The target is a bacterial response regulatory domain-containing protein.

Target sequence: METSPKSILIIDDEEAIVLLLTTIFGLYGYTSHSCTQPLHAFRMAEELKPDLIILDIAMPEKDGYEICVELKASPSTRNIPIIMLTALALNQDRRKGLEAGADGFVFKPFDPQVVMAEIGRLLS

Starting binder: SNNASERLSFQIVRVKAKAKKETKEEVKERRKEIIKITRRVLRGKVSDDKEIAIPPRIGGYYYIYIIVPKEVDITDADLLKVKKAVESS

Backbone model:
Amino acid sequence: METSPKSILIIDDEEAIVLLLTTIFGLYGYTSHSCTQPLHAFRMAEELKPDLIILDIAMPEKDGYEICVELKASPSTRNIPIIMLTALALNQDRRKGLEAGADGFVFKPFDPQVVMAEIGRLLS
Amino acid sequence: SNNASERLSFQIVRVKAKAKKETKEEVKERRKEIIKITRRVLRGKVSDDKEIAIPPRIGGYYYIYIIVPKEVDITDADLLKVKKAVESS
Repeated sequence: METSPKSILIIDDEEAIVLLLTTIFGLYGYTSHSCTQPLHAFRMAEELKPDLIILDIAMPEKDGYEICVELKASPSTRNIPIIMLTALALNQDRRKGLEAGADGFVFKPFDPQVVMAEIGRLLS
Repeated sequence: SNNASERLSFQIVRVKAKAKKETKEEVKERRKEIIKITRRVLRGKVSDDKEIAIPPRIGGYYYIYIIVPKEVDITDADLLKVKKAVESS
């Protein structure tokens, strides 16, 4: 019996990034879902129960650190690996992301191979 | 393996933005213009808008992602032509 493909939830308010990542993930055999409205991110993760989350940090209304804290605080979502995707300055963003419970980081502009390697590490 | 990822390649071109600051509308219009230029320069190799993605600019640069079948030969010369055409527009 074949297993279902792994699913990835992309939380990023930029539609061009969502399209790029959806295309890449589909090519690697993943199912992807997207959330472009950060205020809906926690509920979507809870309903979908994805195998991994890609989370942009710099979003309007609610940043990725706040979402990461919420996801890691809830029993229903705390075990989902989170990769933060960011263009922001390394030292402060990395420290804050680790404090929020992030499992990995990838910086924009990202290399698709680097993103996929990080996903593979966390889903192995 | 029939993994689709084995049939595609990803190419990235970094191009300078024309201004230090651009409004959201100016960025939106510039991204559309860059797509148009990129398709024109790569005529015969890129046929679908889905093959070109341009995320929001980072610092003083736009990054053009070109996603094509591996059998489509996008050369370094092609990428340089895209860069020159965009930066001169």

All structures here, and every gain, loss or tie between designs, were estimated by computation rather than measured.

The first mutant combined S5A, in the binder's N-terminal loop, with Y65P in strand 3, and it ranked lower than the starting design. Neither design had a reliable placement on the target, so there were no contacts to compare. Proline lacks a backbone NH and generally suits a strand poorly, which may have contributed.

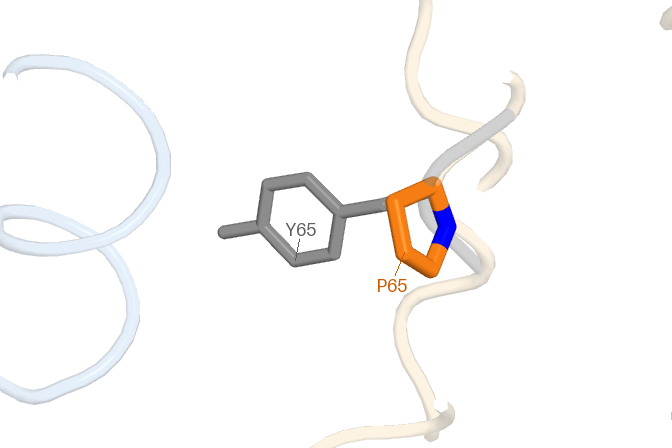
Y65P with no target residue in range; close-ups show old side chains in gray, new ones in orange and target residues in blue. Dashes in these pictures mark polar contacts in a single prediction; the discussion ignores those that don't recur across predictions.

L8K, R31K and Y65K together were computed to be unfavorable. They put lysines into strand 1, helix 1 and strand 3, twice replacing a hydrophobic side chain with a charged one. The binding mode remained uncertain.

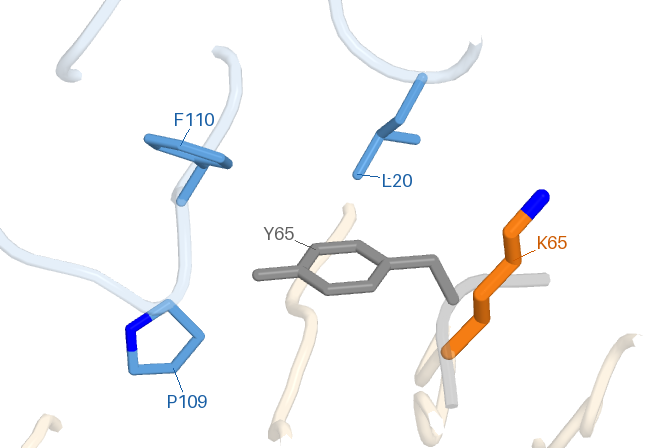
Y65K near target L20, P109 and F110.

A mutant carrying A4V in the loop, R31Y in helix 1 and Y63L in strand 3 ranked below the parent, which was still the starting sequence. Making these positions more hydrophobic produced no dependable interface.

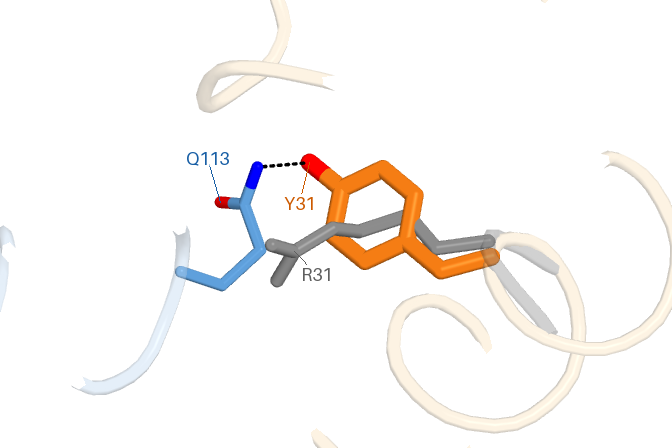
R31Y near target Q113, with the old binder overlaid on the new pose.

Pairing I54V with Y65M also ranked lower. Strand 2 lost a methyl group and strand 3 traded an aromatic ring for a flexible chain, but with neither complex well defined, contacts could not explain the drop.

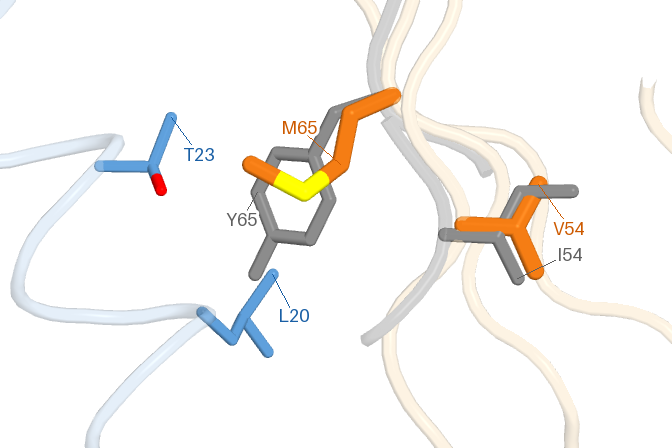
Y65M and I54V near target L20 and T23.

F10Y with R31I ranked about level with the parent and was not kept. The new tyrosine in strand 1 just grazed target L27, while I31 in helix 1 made no consistent contact.

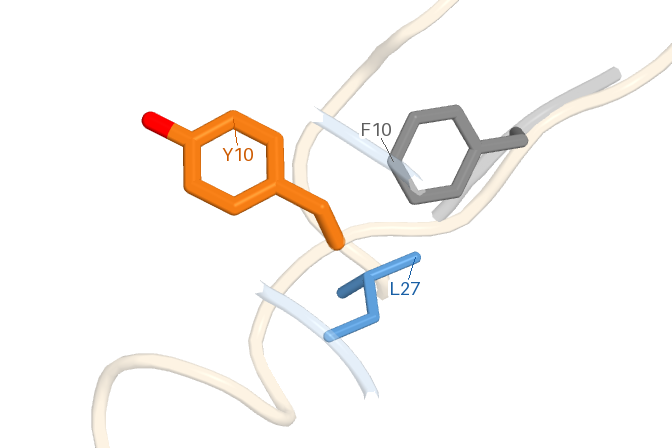
F10Y beside target L27.

Three mutations in strand 1, L8I, F10W and I12K, were unfavorable as a set. They introduced a β-branch, a larger ring and a positive charge, and the binder still had no clear position on the target.

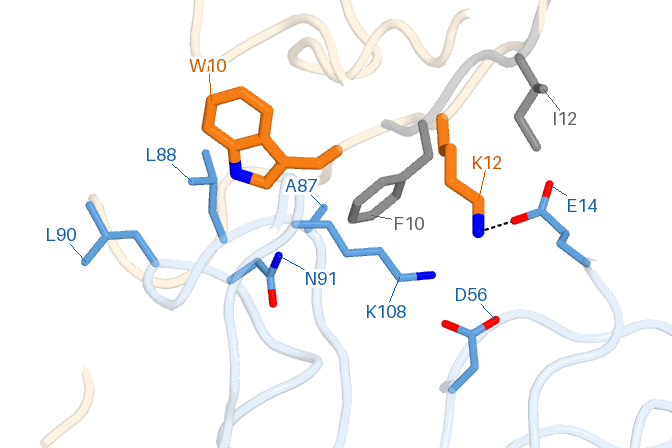
F10W and I12K with nearby target residues including E14, L88 and K108.

The combination of R31K and Y63Q ranked lower. It kept the charge in helix 1 and replaced a strand 3 ring with a polar amide, again without a trustworthy pose to interpret.

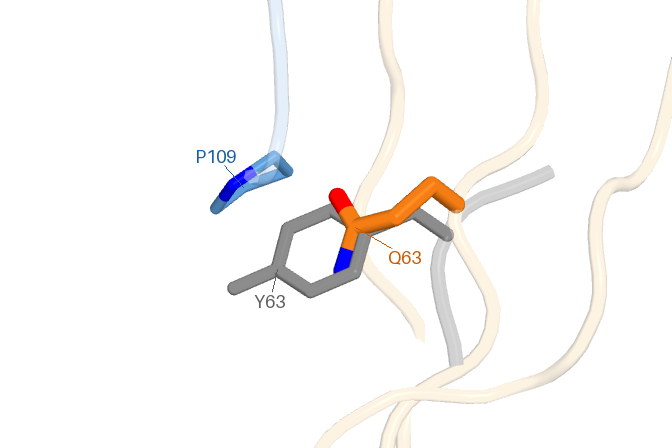
Y63Q near target P109.

I12M, P56K and Y65A, one in each of strands 1, 2 and 3, were computed to be unfavorable. The mutant gained a charge at 56 and lost most of the side chain at 65, and its docking stayed unresolved.

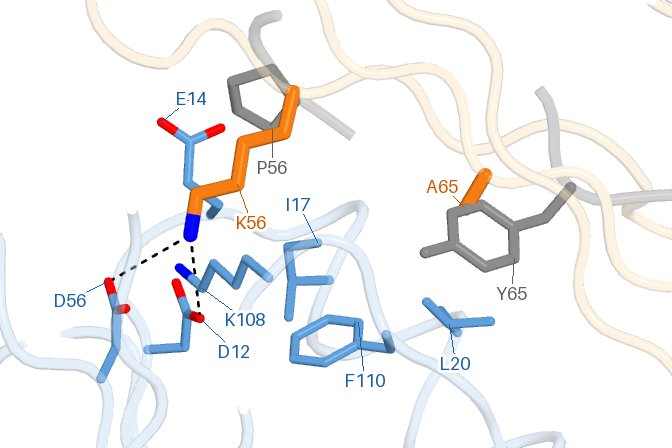
P56K and Y65A with target residues including E14, I17, L20 and F110.

Next came F10W with Y63M, which ranked below the parent. Enlarging the ring in strand 1 while removing one from strand 3 gave no defined complex, so the cause was unclear.

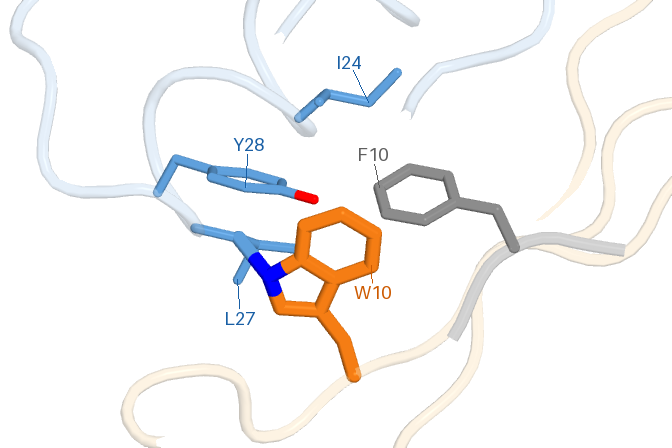
F10W near target I24, L27 and Y28.

E6D in the N-terminal loop plus P55V in strand 2 ranked far higher, and this mutant became the parent. The binder now had a defined pose, yet D6 made no stable contact and V55 only brushed target A16. Other binder residues did the packing: I54 against target L19 and L20, I58 against K108 and P109, and Y65 against L20. Swapping proline for valine restores a backbone NH and favors strand geometry, so it may have helped strand 2 present its side chains. That remained an inference, since the two mutations were never separated.

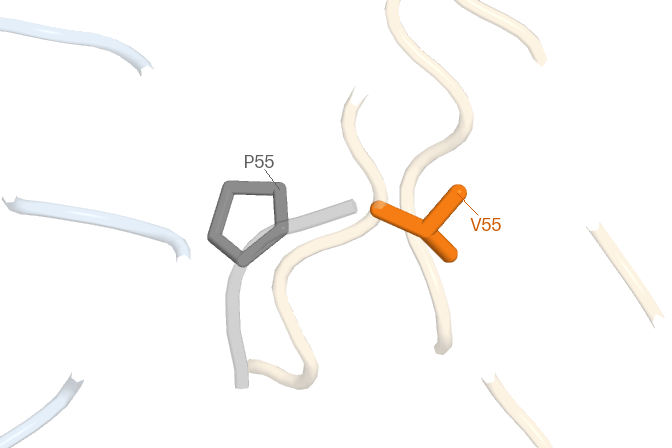
P55V, with no target residue close enough to be drawn.

On this new parent, V55R, I58V and Y63R ranked far lower, and the defined pose was lost. V55 had lightly touched target A16, I58 had packed against K108 and P109, and Y63 in strand 3 had rested on P109. Shortening I58 probably weakened that packing, while the arginines brought charge to a largely nonpolar surface, with position 63 not far from the target's positive K108. Any of the three could have been responsible.

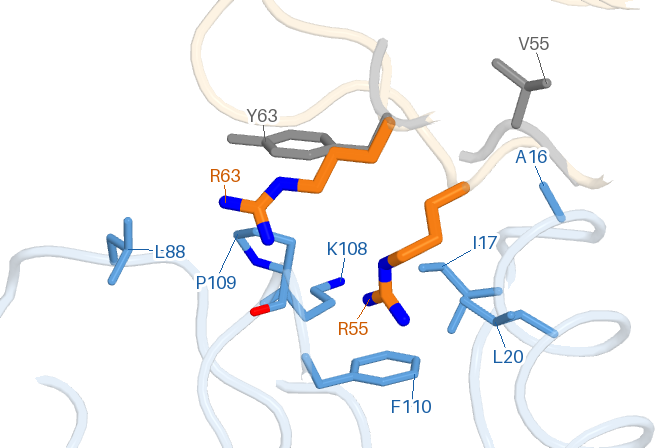
V55R and Y63R with target residues including A16, K108 and P109.

Y63R together with Y65L was computed to be strongly unfavorable, again leaving no reliable pose. In the parent, Y63 lay against target P109, and Y65 both packed on L20 and hydrogen-bonded to the backbone of F110. Leucine keeps the hydrophobic character but has no side-chain group for hydrogen bonding. Aromatic rings also pack well against proline, which may explain why both mutants containing Y63R fared badly, though it was never tested alone.

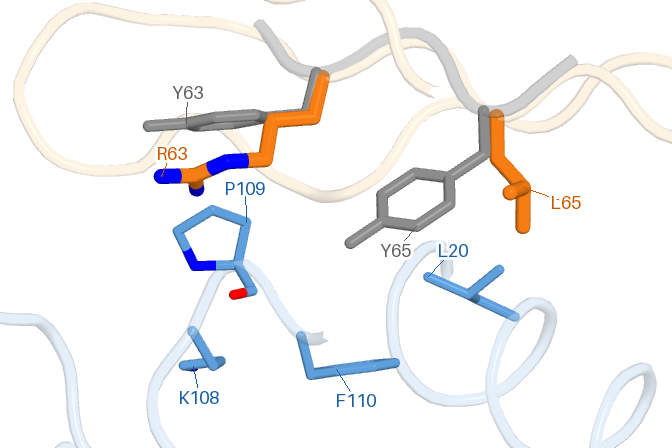
Y65L and Y63R near target L20, K108, P109 and F110.

E25A with P56V was computed to be roughly neutral, so the parent stayed. Position 25 in helix 1 was away from the interface before and after. In strand 2, P56 had touched only target I17, whereas valine reached A16, I17 and L20. Binder F10 shifted from target I24 to Y28 and binder Y65 picked up P112, but the salt bridge from binder R31 to target E14 disappeared. The gains and losses may have cancelled.

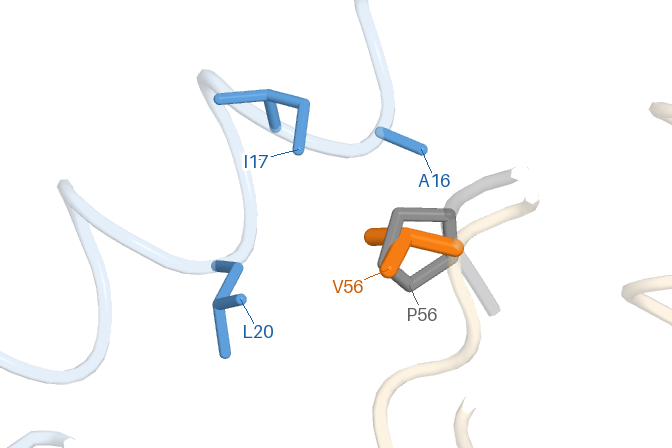
P56V with target A16, I17 and L20.

The mutant with L8A, I54L and I67P ranked much lower and lost its defined placement. All three positions had contacted the same target helix: L8 at L27, I54 at L19 and L20, and I67, faintly, at T23. Alanine offers less packing surface, leucine lacks isoleucine's strand-favoring β-branch, and proline could disrupt the hydrogen bonding of strand 3. Their individual shares of the damage were unknown.

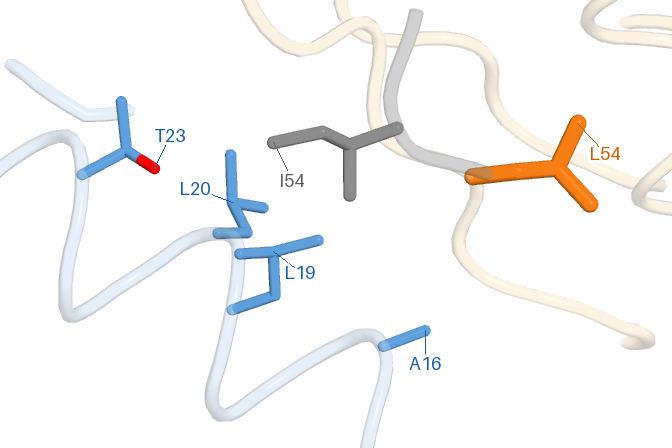
I54L with target A16, L19, L20 and T23.

L8V and K81A ranked higher and were carried forward. Valine in strand 1 kept the contact that leucine had made with target L27, and position 81 in helix 2 stayed clear of the target. The binder's N-terminal loop gained packing, with N3 against target Y28 and A4 against L27. A compact, β-branched residue at 8 may have let that loop settle closer, although alanine could also have helped by stabilizing helix 2.

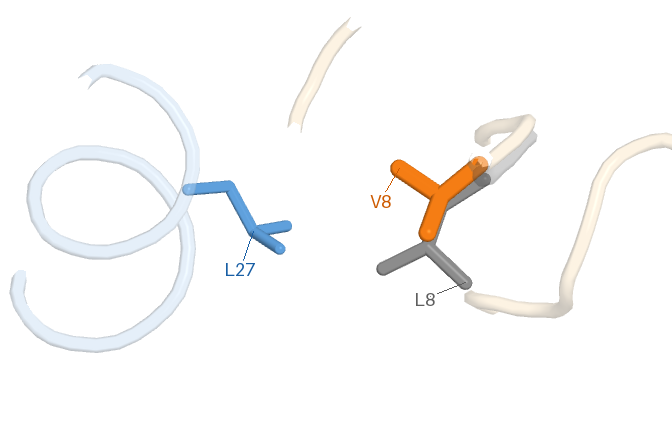
L8V beside target L27.

I35T and K36A in helix 1, with S47P in a loop, made little difference to the ranking and were dropped. None of these positions held a lasting contact with the target in either design, which fitted the neutral result.

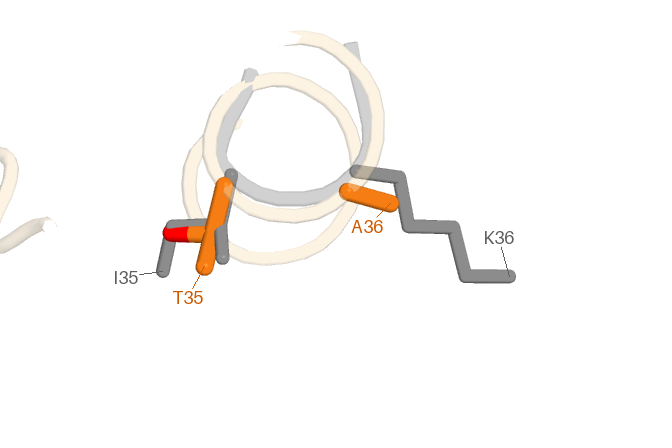
I35T and K36A, with no target residue in range.

Q11L, E51L and P56V were computed to be favorable, giving a new parent. The leucines, in strand 1 and a loop, made no steady target contacts, like the polar residues they replaced. V56 again widened proline's contact with target I17 to include A16 and L20. Binder A4 and F10 gained packing on target Y28, and R7 formed a hydrogen bond to the backbone of L27. In exchange, N3 left Y28, and S5 lost its packing and backbone hydrogen bond with L27.

Valine appeared well matched to this nonpolar patch, but P56V had been neutral alongside E25A on an earlier parent. The gain could therefore have depended on the new background or on indirect effects of the leucines.

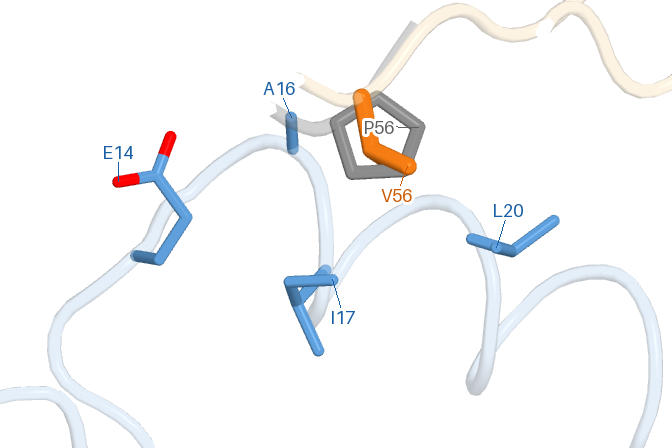
P56V with target E14, A16, I17 and L20.

A4S, R7W and I54Y ranked lower than this parent. In the loop, S4 formed hydrogen bonds to the backbone of target L27 but gave up alanine's packing on Y28, which binder S5 took over. W7 lost arginine's hydrogen bond and found no replacement. In strand 2, Y54 still packed on target L19, L20 and T23 and added a hydrogen bond to T23, while binder I52 lost its contact with that threonine. The bulky ring may have crowded out its neighbor, and the new hydrogen bonds did not make the set favorable.

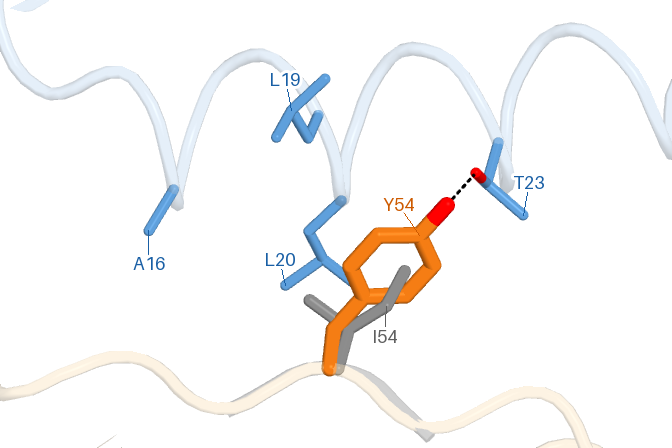
I54Y with target A16, L19, L20 and T23.

R7N, K36A and S47P ranked about the same as the parent and were not adopted. Positions 36 and 47 again stayed off the target. N7 lost the hydrogen bond to the backbone of target L27, but the loop rearranged: A4 made a backbone hydrogen bond to L27, and N3 replaced A4 against Y28, also bonding to its backbone. This suggested that the loop had more than one workable arrangement and that R7 was dispensable.

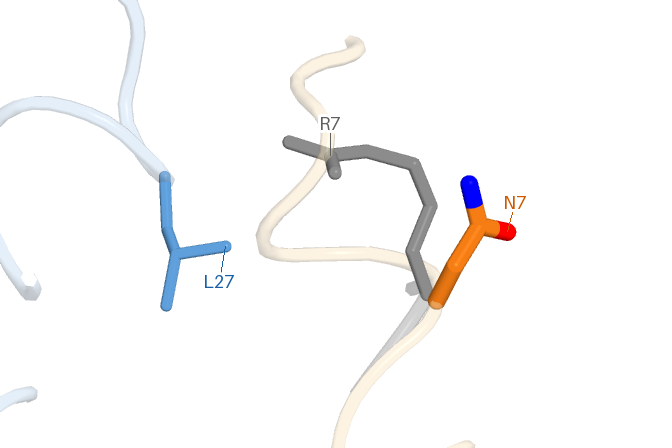
R7N beside target L27.

The best design overall carried E6D, L8V, Q11L, E51L, P55V, P56V and K81A. It ranked far higher than the start and had a confidently predicted interface.

Final binder: SNNASDRVSFLIVRVKAKAKKETKEEVKERRKEIIKITRRVLRGKVSDDKLIAIVVRIGGYYYIYIIVPKEVDITDADLLAVKKAVESS

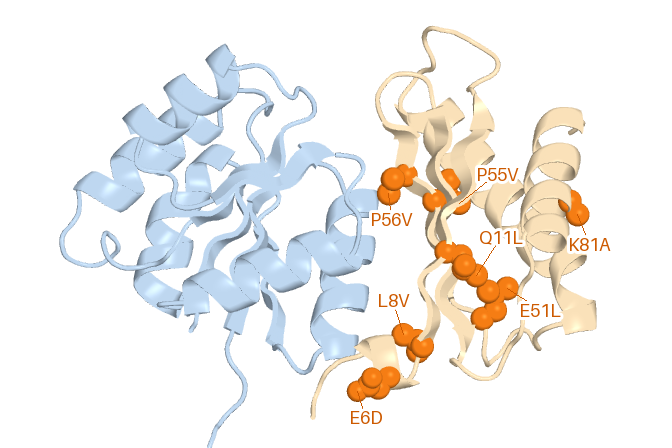
The final complex, with the target in pale blue, the binder in pale orange and side chains that differ from the start as orange spheres.

Against this target, the predictions favor a β-sheet that lays hydrophobic side chains along the helical surface from A16 to Y28 and over the neighboring stretch from K108 to P112. In binder strand 2, that meant β-branched aliphatic residues: I52 on target T23, I54 on L19, L20 and T23, V56 on A16, I17 and L20, and I58 on K108 and P109. Valine at 55, in place of proline, was part of the largest gain and may matter more for strand shape than for contact.

In strand 3, the predictions favor keeping both tyrosines, with Y63 on target P109 and Y65 packing on L20 and P112 while hydrogen-bonding to the backbone of F110. Binder I67 covered target L27, and the ring of F10 met L27, Y28 and P112. At the edges, binder R31 touched target A16, and the N-terminal loop reached L27 and Y28 through A4 and R7, with some apparent freedom in how it did so.

The changes to avoid appeared in lower-ranking combinations, so each is a caution rather than an isolated effect: arginine at 55 or 63, loss of the tyrosine at 65, proline in strand 3, a bulky ring at 54, and trimming to alanine at 8 or valine at 58. Overall, the predictions favor regular strands and close nonpolar packing, and extra hydrogen bonds did not guarantee a higher rank.